User: The target is a DUF1491 domain-containing protein: MLLSTDIWVAALIRRAELGGAFATVARKGDARAGAVLVKAVDRREGTARLFSEATRGDGERFWMQPVRSTFEPDLDAYAERAARIDPDIWVVEIEDRDGRHFLTEPVES

The starting nanobody, numbered sequentially along its chain, is: QVQLQESGGGLVQAGGSLRLSCAASGFTSDDDGDGWYRQAPGKEREFVAWIDYNDSTYYADSVKGRFTISRDNAKNTVYLQMNSLKPEDTAVYYCARLTMSRGGDYLYWGQGTQVTVSS

Here is the predicted structure of the unmutated complex.
């Protein structure tokens, strides 16, 4: 049984908080099936990374950086565009001293 | 059907140059970003270069200063200019296009083109 997005997001937030990060829902999307963007803010370096779940042509899902800038306004511009195309999307922000994203699935390096 | 088709690969001596092209067809919108990845035998596919929807460009550290990504939206074609090639650049090069859609992003791949750099 697949987790609904709201439960998955709550689990991510709890995991981040147990790891000592601050995590918030910057944009709430569809509770059942919304896609998720995760913005990991590195408070020490003043940079950020944005992760989206993407599908490859063979159907495999993975996390990747759709915008490779570390300048937060560039990442926010991407998130705003994504929300225009898919209004059901969530944006979760995690602020961590070491910029961790706390994702447990594969992340493209 | 959407397609990405690479061309321009081949055999070149170290220090030489090649220009790869990636022609896209069947896509219904000019979408989010395009890039190049490469895969050497026995290794995982690795990031090389990316150009996003606003023409900002990004490069792997191993290719910065030597490779240049560009795009011609009128021809729906993405290019990778590879200069100062090294044997370590030998790989199959894949172009990729990321599209935004409802339900998430999709990353499409081309079939790949072989680049071989001899010493």
């Amino acid at each position: 049984m697949l987790l609904s997005t709201d439960i998955w997001v709550a689990a991510l937030i709890r995991r981040a908080e147990l790891g000592g990060a601050f995590a918030t829902v910057a944009r709430k999307g569809d509770a059942r099936a919304g896609a998720v963007l995760v913005k990991a803010v590195d408070r020490r370096e003043g940079t950020a990374r944005l992760f989206s779940e993407a599908t490859r042509g063979d159907g495999e899902r993975f996390w990747m950086q759709p915008v490779r800038s570390t300048f937060e306004p560039d990442l926010d511009a991407y998130a705003e565009r994504a929300a225009r195309i898919d209004p059901d999307i969530w944006v979760v922000e995690i602020e961590d001293r070491d910029g961790r994203h706390f994702l447990t699935e594969p992340v493209e390096s | 059907q959407v397609q990405l088709q690479e061309s321009g690969g081949g055999l070149v001596q170290a220090g030489g140059s090649l220009r790869l092209s990636c022609a896209a067809s069947g896509f219904t919108s000019d979408d989010d970003g395009d890039g190049w990845y490469r895969q050497a035998p026995g290794k995982e596919r690795e990031f090389v270069a990316w150009i996003d929807y606003n023409d900002s460009t990004y490069y792997a550290d191993s290719v910065k200063g030597r490779f240049t990504i560009s795009r011609d939206n009128a021809k729906n074609t993405v290019y990778l200019q590879m200069n100062s090639l090294k044997p370590e650049d030998t790989a199959v090069y894949y172009c990729a296009r990321l599209t935004m859609s409802r339900g998430g992003d999709y990353l499409y791949w081309g079939q790949g083109t072989q680049v071989t750099v001899s010493s």

All structures and binding effects here are computed by a model rather than measured.

What does Tyr53Asp do in the binder's CDR2?

Advisor: Predicted binding is reduced. Tyr53 rests against target Arg81, and the mutant has no reliably modelled pose. Although aspartate complements arginine's charge, it probably cannot replace the ring's broad surface. The starting design remains the parent.

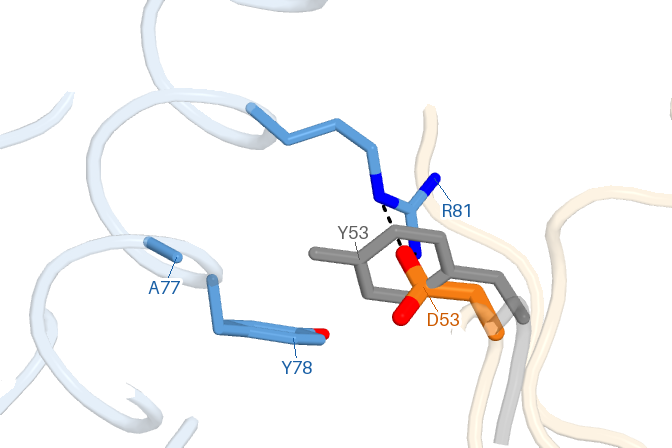
Tyr53Asp near target Ala77, Tyr78 and Arg81, with the old side chain gray, the new one orange and target residues blue. Here and below, any dashes link polar atoms that lie close in one sampled model; only those that persist from model to model count as bonds in the text.

User: What about Tyr58Arg, also in CDR2?

Advisor: Predicted affinity decreases sharply, so Tyr58 stays. Its ring lies against target Arg68 and Ser69. The mutant cannot be placed with confidence, but a positive charge beside Arg68 plausibly trades packing for repulsion.

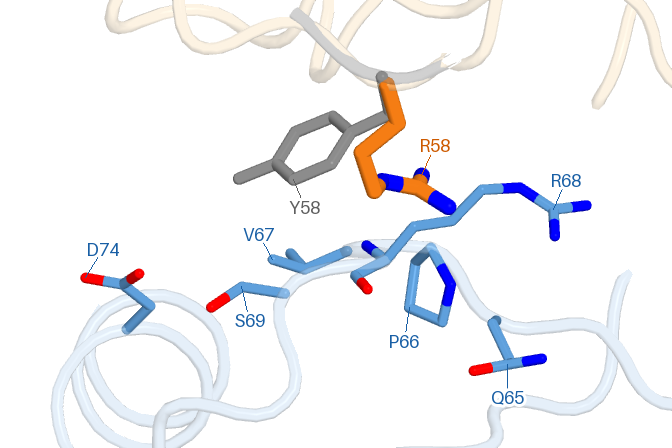
Tyr58Arg overlaid on the parent's pose, near target Arg68 and Ser69.

User: And Gly103Tyr in CDR3?

Advisor: Predicted binding is essentially unchanged, and glycine is kept. Its backbone hydrogen bond to target Asp86 gives way to a glancing contact. Binder Asp30 gains contact with target Ile85, and binder Asp32 replaces Asp105 in hydrogen bonding to target Tyr78, so gains and losses may cancel.

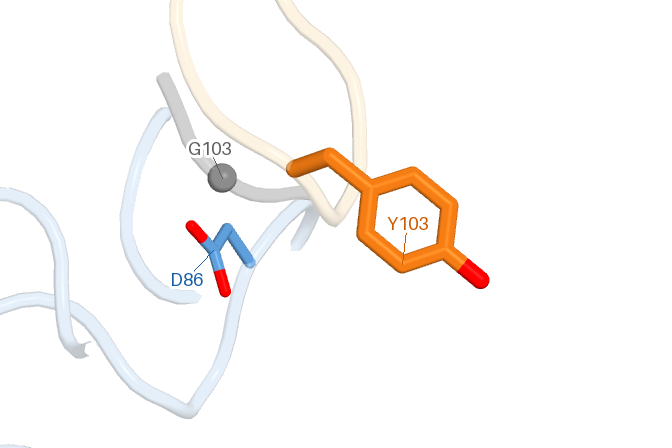
Gly103Tyr beside target Asp86.

User: How does Asn54Arg in CDR2 fare?

Advisor: Predicted binding is improved, and this mutant becomes the parent. Asparagine has no steady partner, whereas arginine forms a salt bridge with Asp74 on a target helix. Binder Asp30 also gains contact with target Ile85, while binder Asp32 and Tyr106 hydrogen bond to target Tyr78 and the Arg56 backbone, respectively. The gain need not come from the bridge itself.

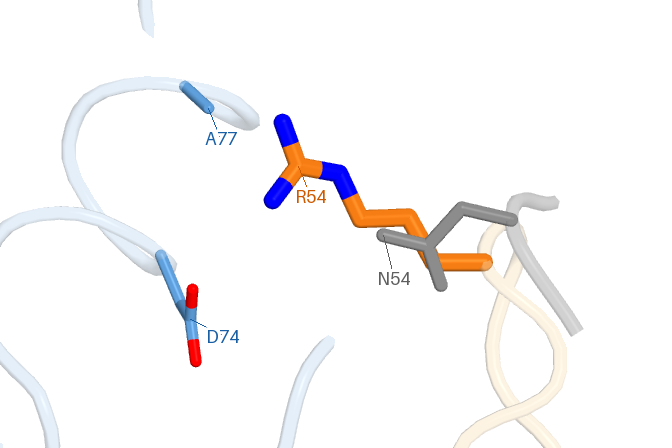
Asn54Arg near target Asp74 and Ala77.

User: What happens with Asp52Trp in the same loop?

Advisor: There is a large decrease in predicted affinity, so the mutation is dropped. Asp52 sits against Val67 in a target loop, and no dependable pose emerges with tryptophan. The bulky ring may not fit there.

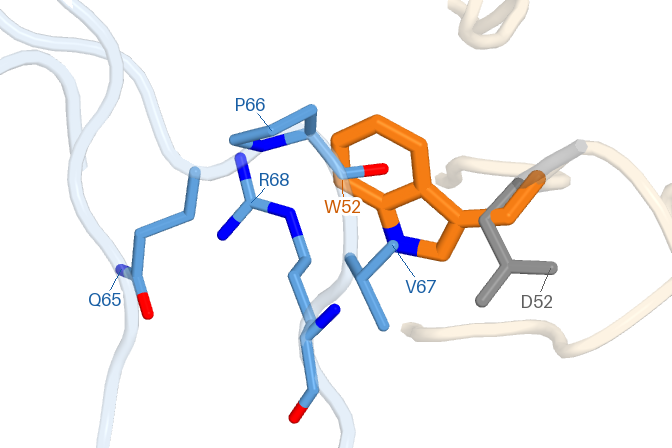
Asp52Trp overlaid on the parent's pose, near target Pro66, Val67 and Arg68.

User: And Asp52Phe?

Advisor: Predicted binding is again greatly reduced, with an uncertain pose. Phenylalanine could in principle suit the target's hydrophobic Val67, so the two results suggest limited room or a need for aspartate's polar group. Asp52 stays.

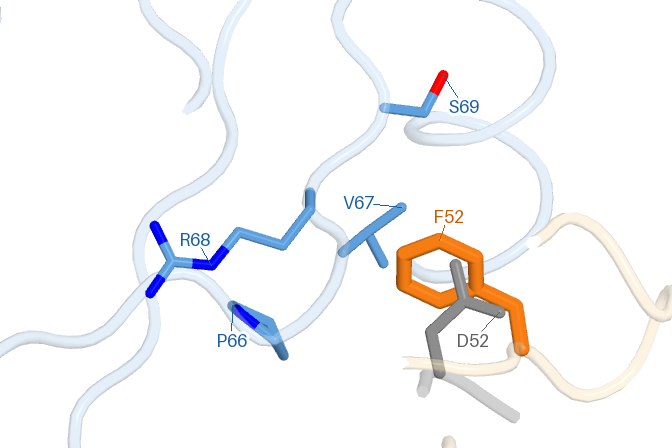
Asp52Phe near target Pro66, Val67, Arg68 and Ser69.

User: What does Asp32Ile do in CDR1?

Advisor: It strongly reduces predicted binding and is not kept. Asp32 touches and hydrogen bonds to target Tyr78, and forms a salt bridge with target Arg81. Isoleucine may fit poorly here in this parent, but without a trustworthy pose the cause is unclear.

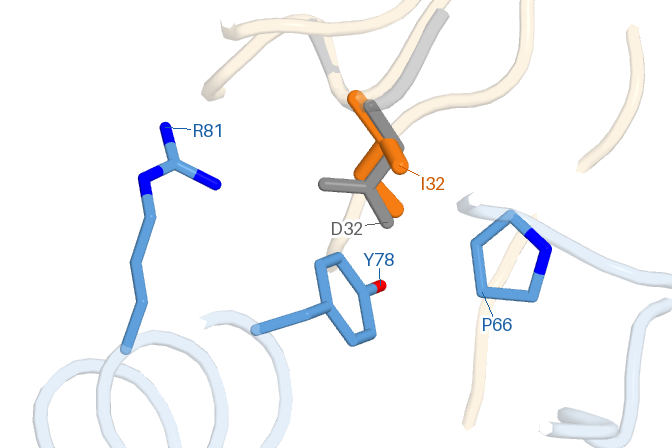
Asp32Ile near target Pro66, Tyr78 and Arg81.

User: Back in CDR2, what about Arg54Val?

Advisor: Predicted affinity holds about level. The salt bridge to target Asp74 disappears and valine finds no lasting contact, which suggests the bridge is dispensable. The contacts at this position do not explain why valine does as well as arginine. The parent retains Arg54.

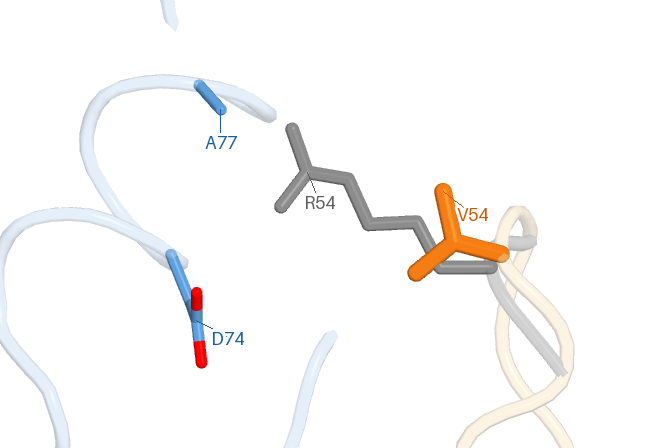
Arg54Val near target Asp74 and Ala77.

User: How does Asp30Ser in CDR1 compare?

Advisor: Predicted binding is about the same, so Asp30 remains. Aspartate leans on target Ile85, while serine only grazes that residue and Arg81. Binder Asp32 also loses its hydrogen bond to target Tyr78, so neither interaction appears decisive.

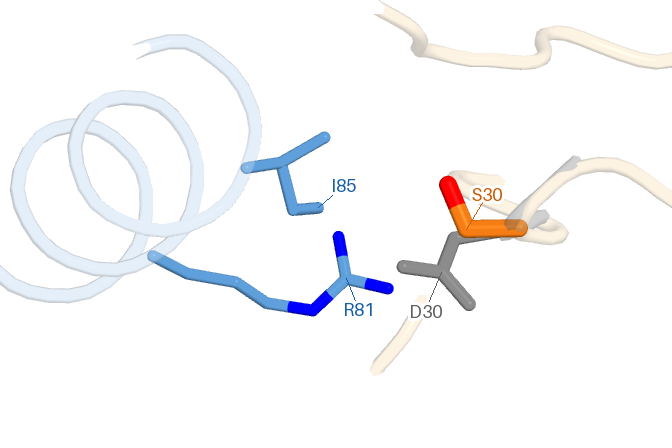
Asp30Ser near target Arg81 and Ile85.

User: What comes of Tyr53Lys in CDR2?

Advisor: Predicted affinity decreases steeply, and tyrosine stays. In this parent, Tyr53 nestles against target Val67, Tyr78 and Arg81 and hydrogen bonds to the Tyr78 backbone. The lysine mutant has no convincing pose. With either charge disfavored, the site seems to need the ring's packing.

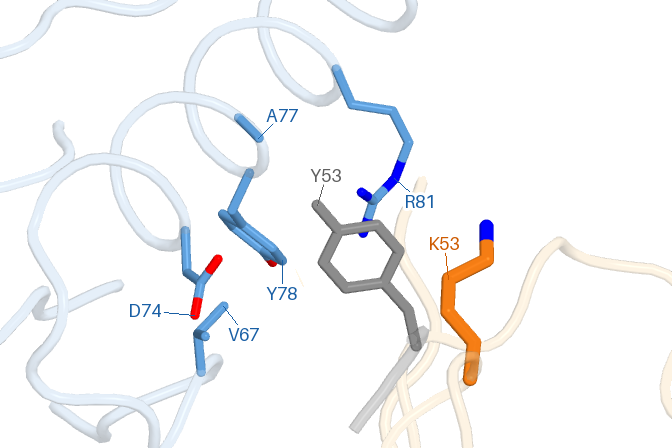
Tyr53Lys among target Val67, Asp74, Tyr78 and Arg81.

User: And Asp105His in CDR3?

Advisor: Predicted affinity increases, making this the new parent. Like aspartate, histidine hydrogen bonds to target Ser52, touches Ala54 and pairs backbone to backbone with Thr55. It adds packing against target Ser52 and Tyr78, plus a hydrogen bond to Tyr78. Its ring probably fills the space between strand and helix better while remaining polar.

Elsewhere, binder Met100 gains contact with target Asp86, binder Tyr53 loses its hydrogen bond to the target backbone, and binder Tyr106 lets go of target Arg56.

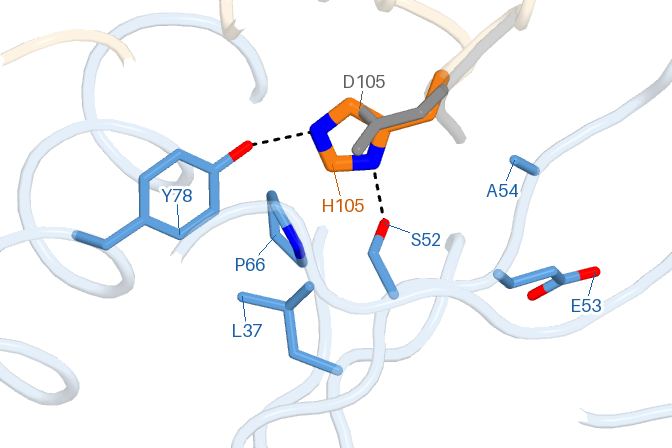
Asp105His near target Ser52, Ala54 and Tyr78.

User: What is the effect of Ser101Thr in CDR3?

Advisor: Predicted binding is effectively unchanged, and serine is retained. Both residues only brush target Ile85 and Asp86, so the extra methyl group apparently finds little to engage.

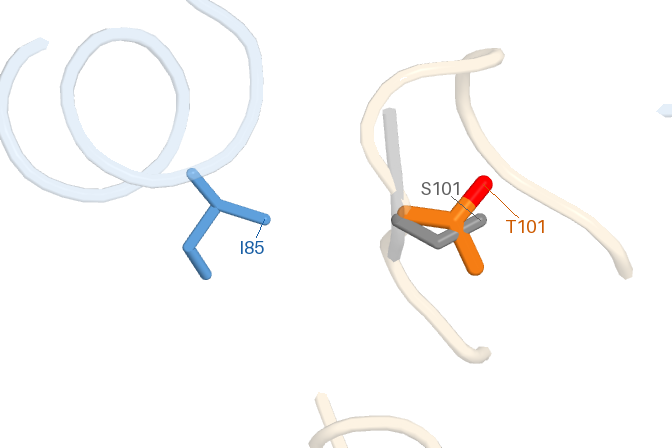
Ser101Thr beside target Ile85.

User: And Ser101Asp?

Advisor: This too leaves predicted affinity about where it is. Contact with target Ile85 and Asp86 remains marginal, suggesting a peripheral position that tolerates a negative charge. The parent keeps Ser101.

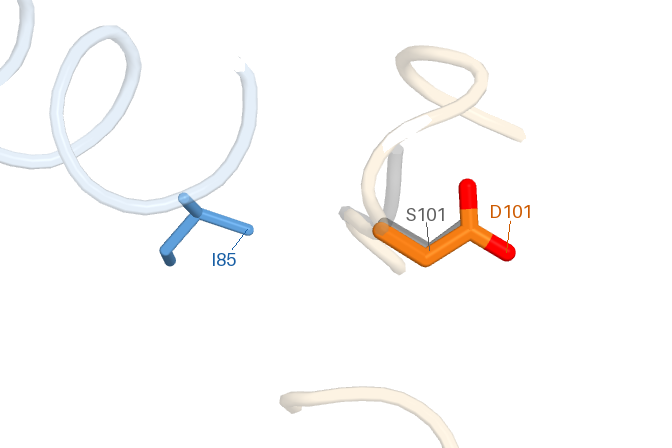
Ser101Asp beside target Ile85.

User: What about the neighboring mutation, Met100Leu?

Advisor: Predicted binding is improved, and leucine is carried forward. Methionine contacts target Ala82, Ile85 and Asp86, while leucine keeps only the hydrophobic pair on the helix. Its branched, less flexible side chain may match that patch better and lose less freedom on binding.

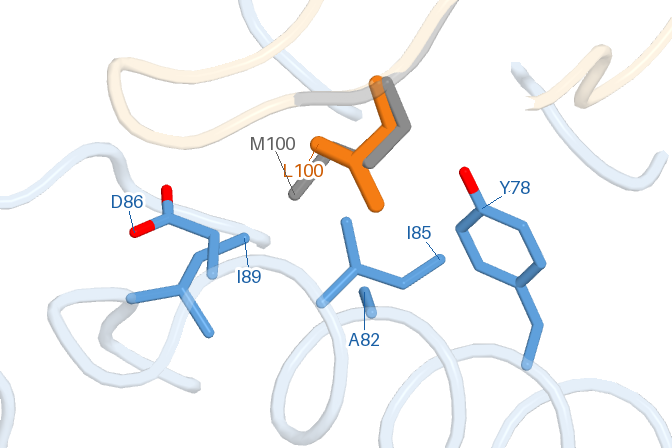
Met100Leu near target Ala82, Ile85 and Asp86.

User: How does Asp32Val in CDR1 turn out?

Advisor: Predicted affinity increases, and the mutant becomes the parent. Valine stays against target Tyr78 but gives up the hydrogen bond to it and the salt bridge to Arg81. Binder Leu107 gains contact with target Met64, while binder Gly104 and His105 lose hydrogen bonds to target Asp86 and Ser52, respectively.

A compact nonpolar group may suit the target's Tyr78 without the cost of burying a charge. Isoleucine may be just too large, but that mutant has a different parent, so size is not the only variable.

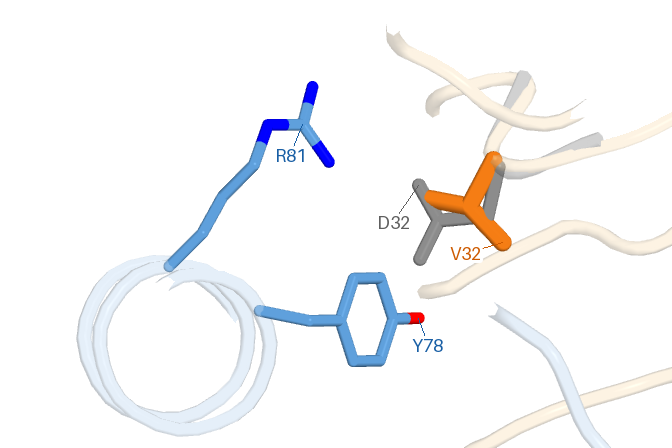
Asp32Val near target Tyr78 and Arg81.

User: And Asp30Pro in the same loop?

Advisor: There is no appreciable change in predicted binding, so Asp30 stays. Proline preserves the contact with target Ile85, though binder Leu107 loses touch with target Met64. As with serine, the position seems tolerant.

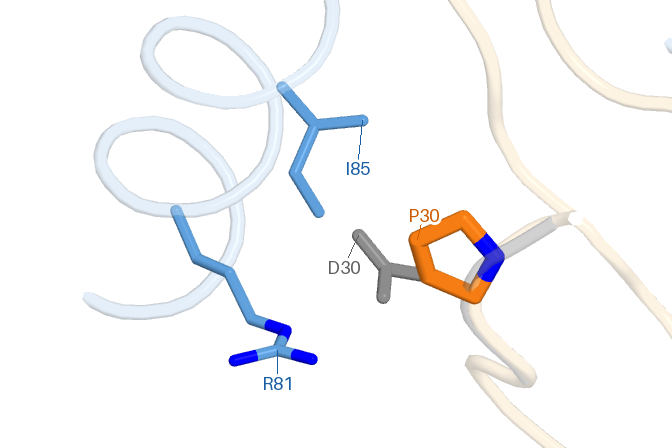
Asp30Pro near target Arg81 and Ile85.

User: Which design is best overall?

Advisor: Asp32Val + Asn54Arg + Met100Leu + Asp105His, whose predicted binding is greatly improved over the start, with a confidently modelled interface: QVQLQESGGGLVQAGGSLRLSCAASGFTSDDVGDGWYRQAPGKEREFVAWIDYRDSTYYADSVKGRFTISRDNAKNTVYLQMNSLKPEDTAVYYCARLTLSRGGHYLYWGQGTQVTVSS

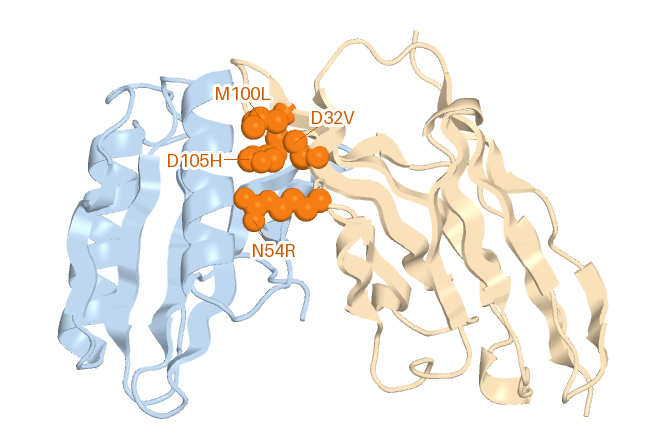
The whole final complex, with the target pale blue, the binder pale orange and side chains that differ from the start as orange spheres.

User: What does this target want from a binder?

Advisor: The predictions favor aromatic packing from CDR2, with Tyr53 against target Val67, Tyr78 and Arg81, and Tyr58 against target Arg68 and Ser69. Along the helix they favor compact hydrophobic side chains: binder Val32 on target Tyr78, and binder Leu100 on target Ala82 and Ile85. At binder position 105, they prefer a polar ring that hydrogen bonds to target Tyr78.

Other modelled contacts are untested by mutation. Binder Phe47, Trp50 and Leu98 cover the target's Met64 to Arg68 stretch, binder Leu107 pairs with the target's Thr55 backbone, and binder Tyr37 hydrogen bonds to target Glu108.

Binder positions 30, 101 and 103 tolerate the substitutions tried, and position 54 accepts valine about as well as arginine. The changes to avoid are charged replacements for Tyr53 or Tyr58, large aromatics at 52 and probably isoleucine at 32. Overall, the predictions favor closely fitting side chains more consistently than salt bridges.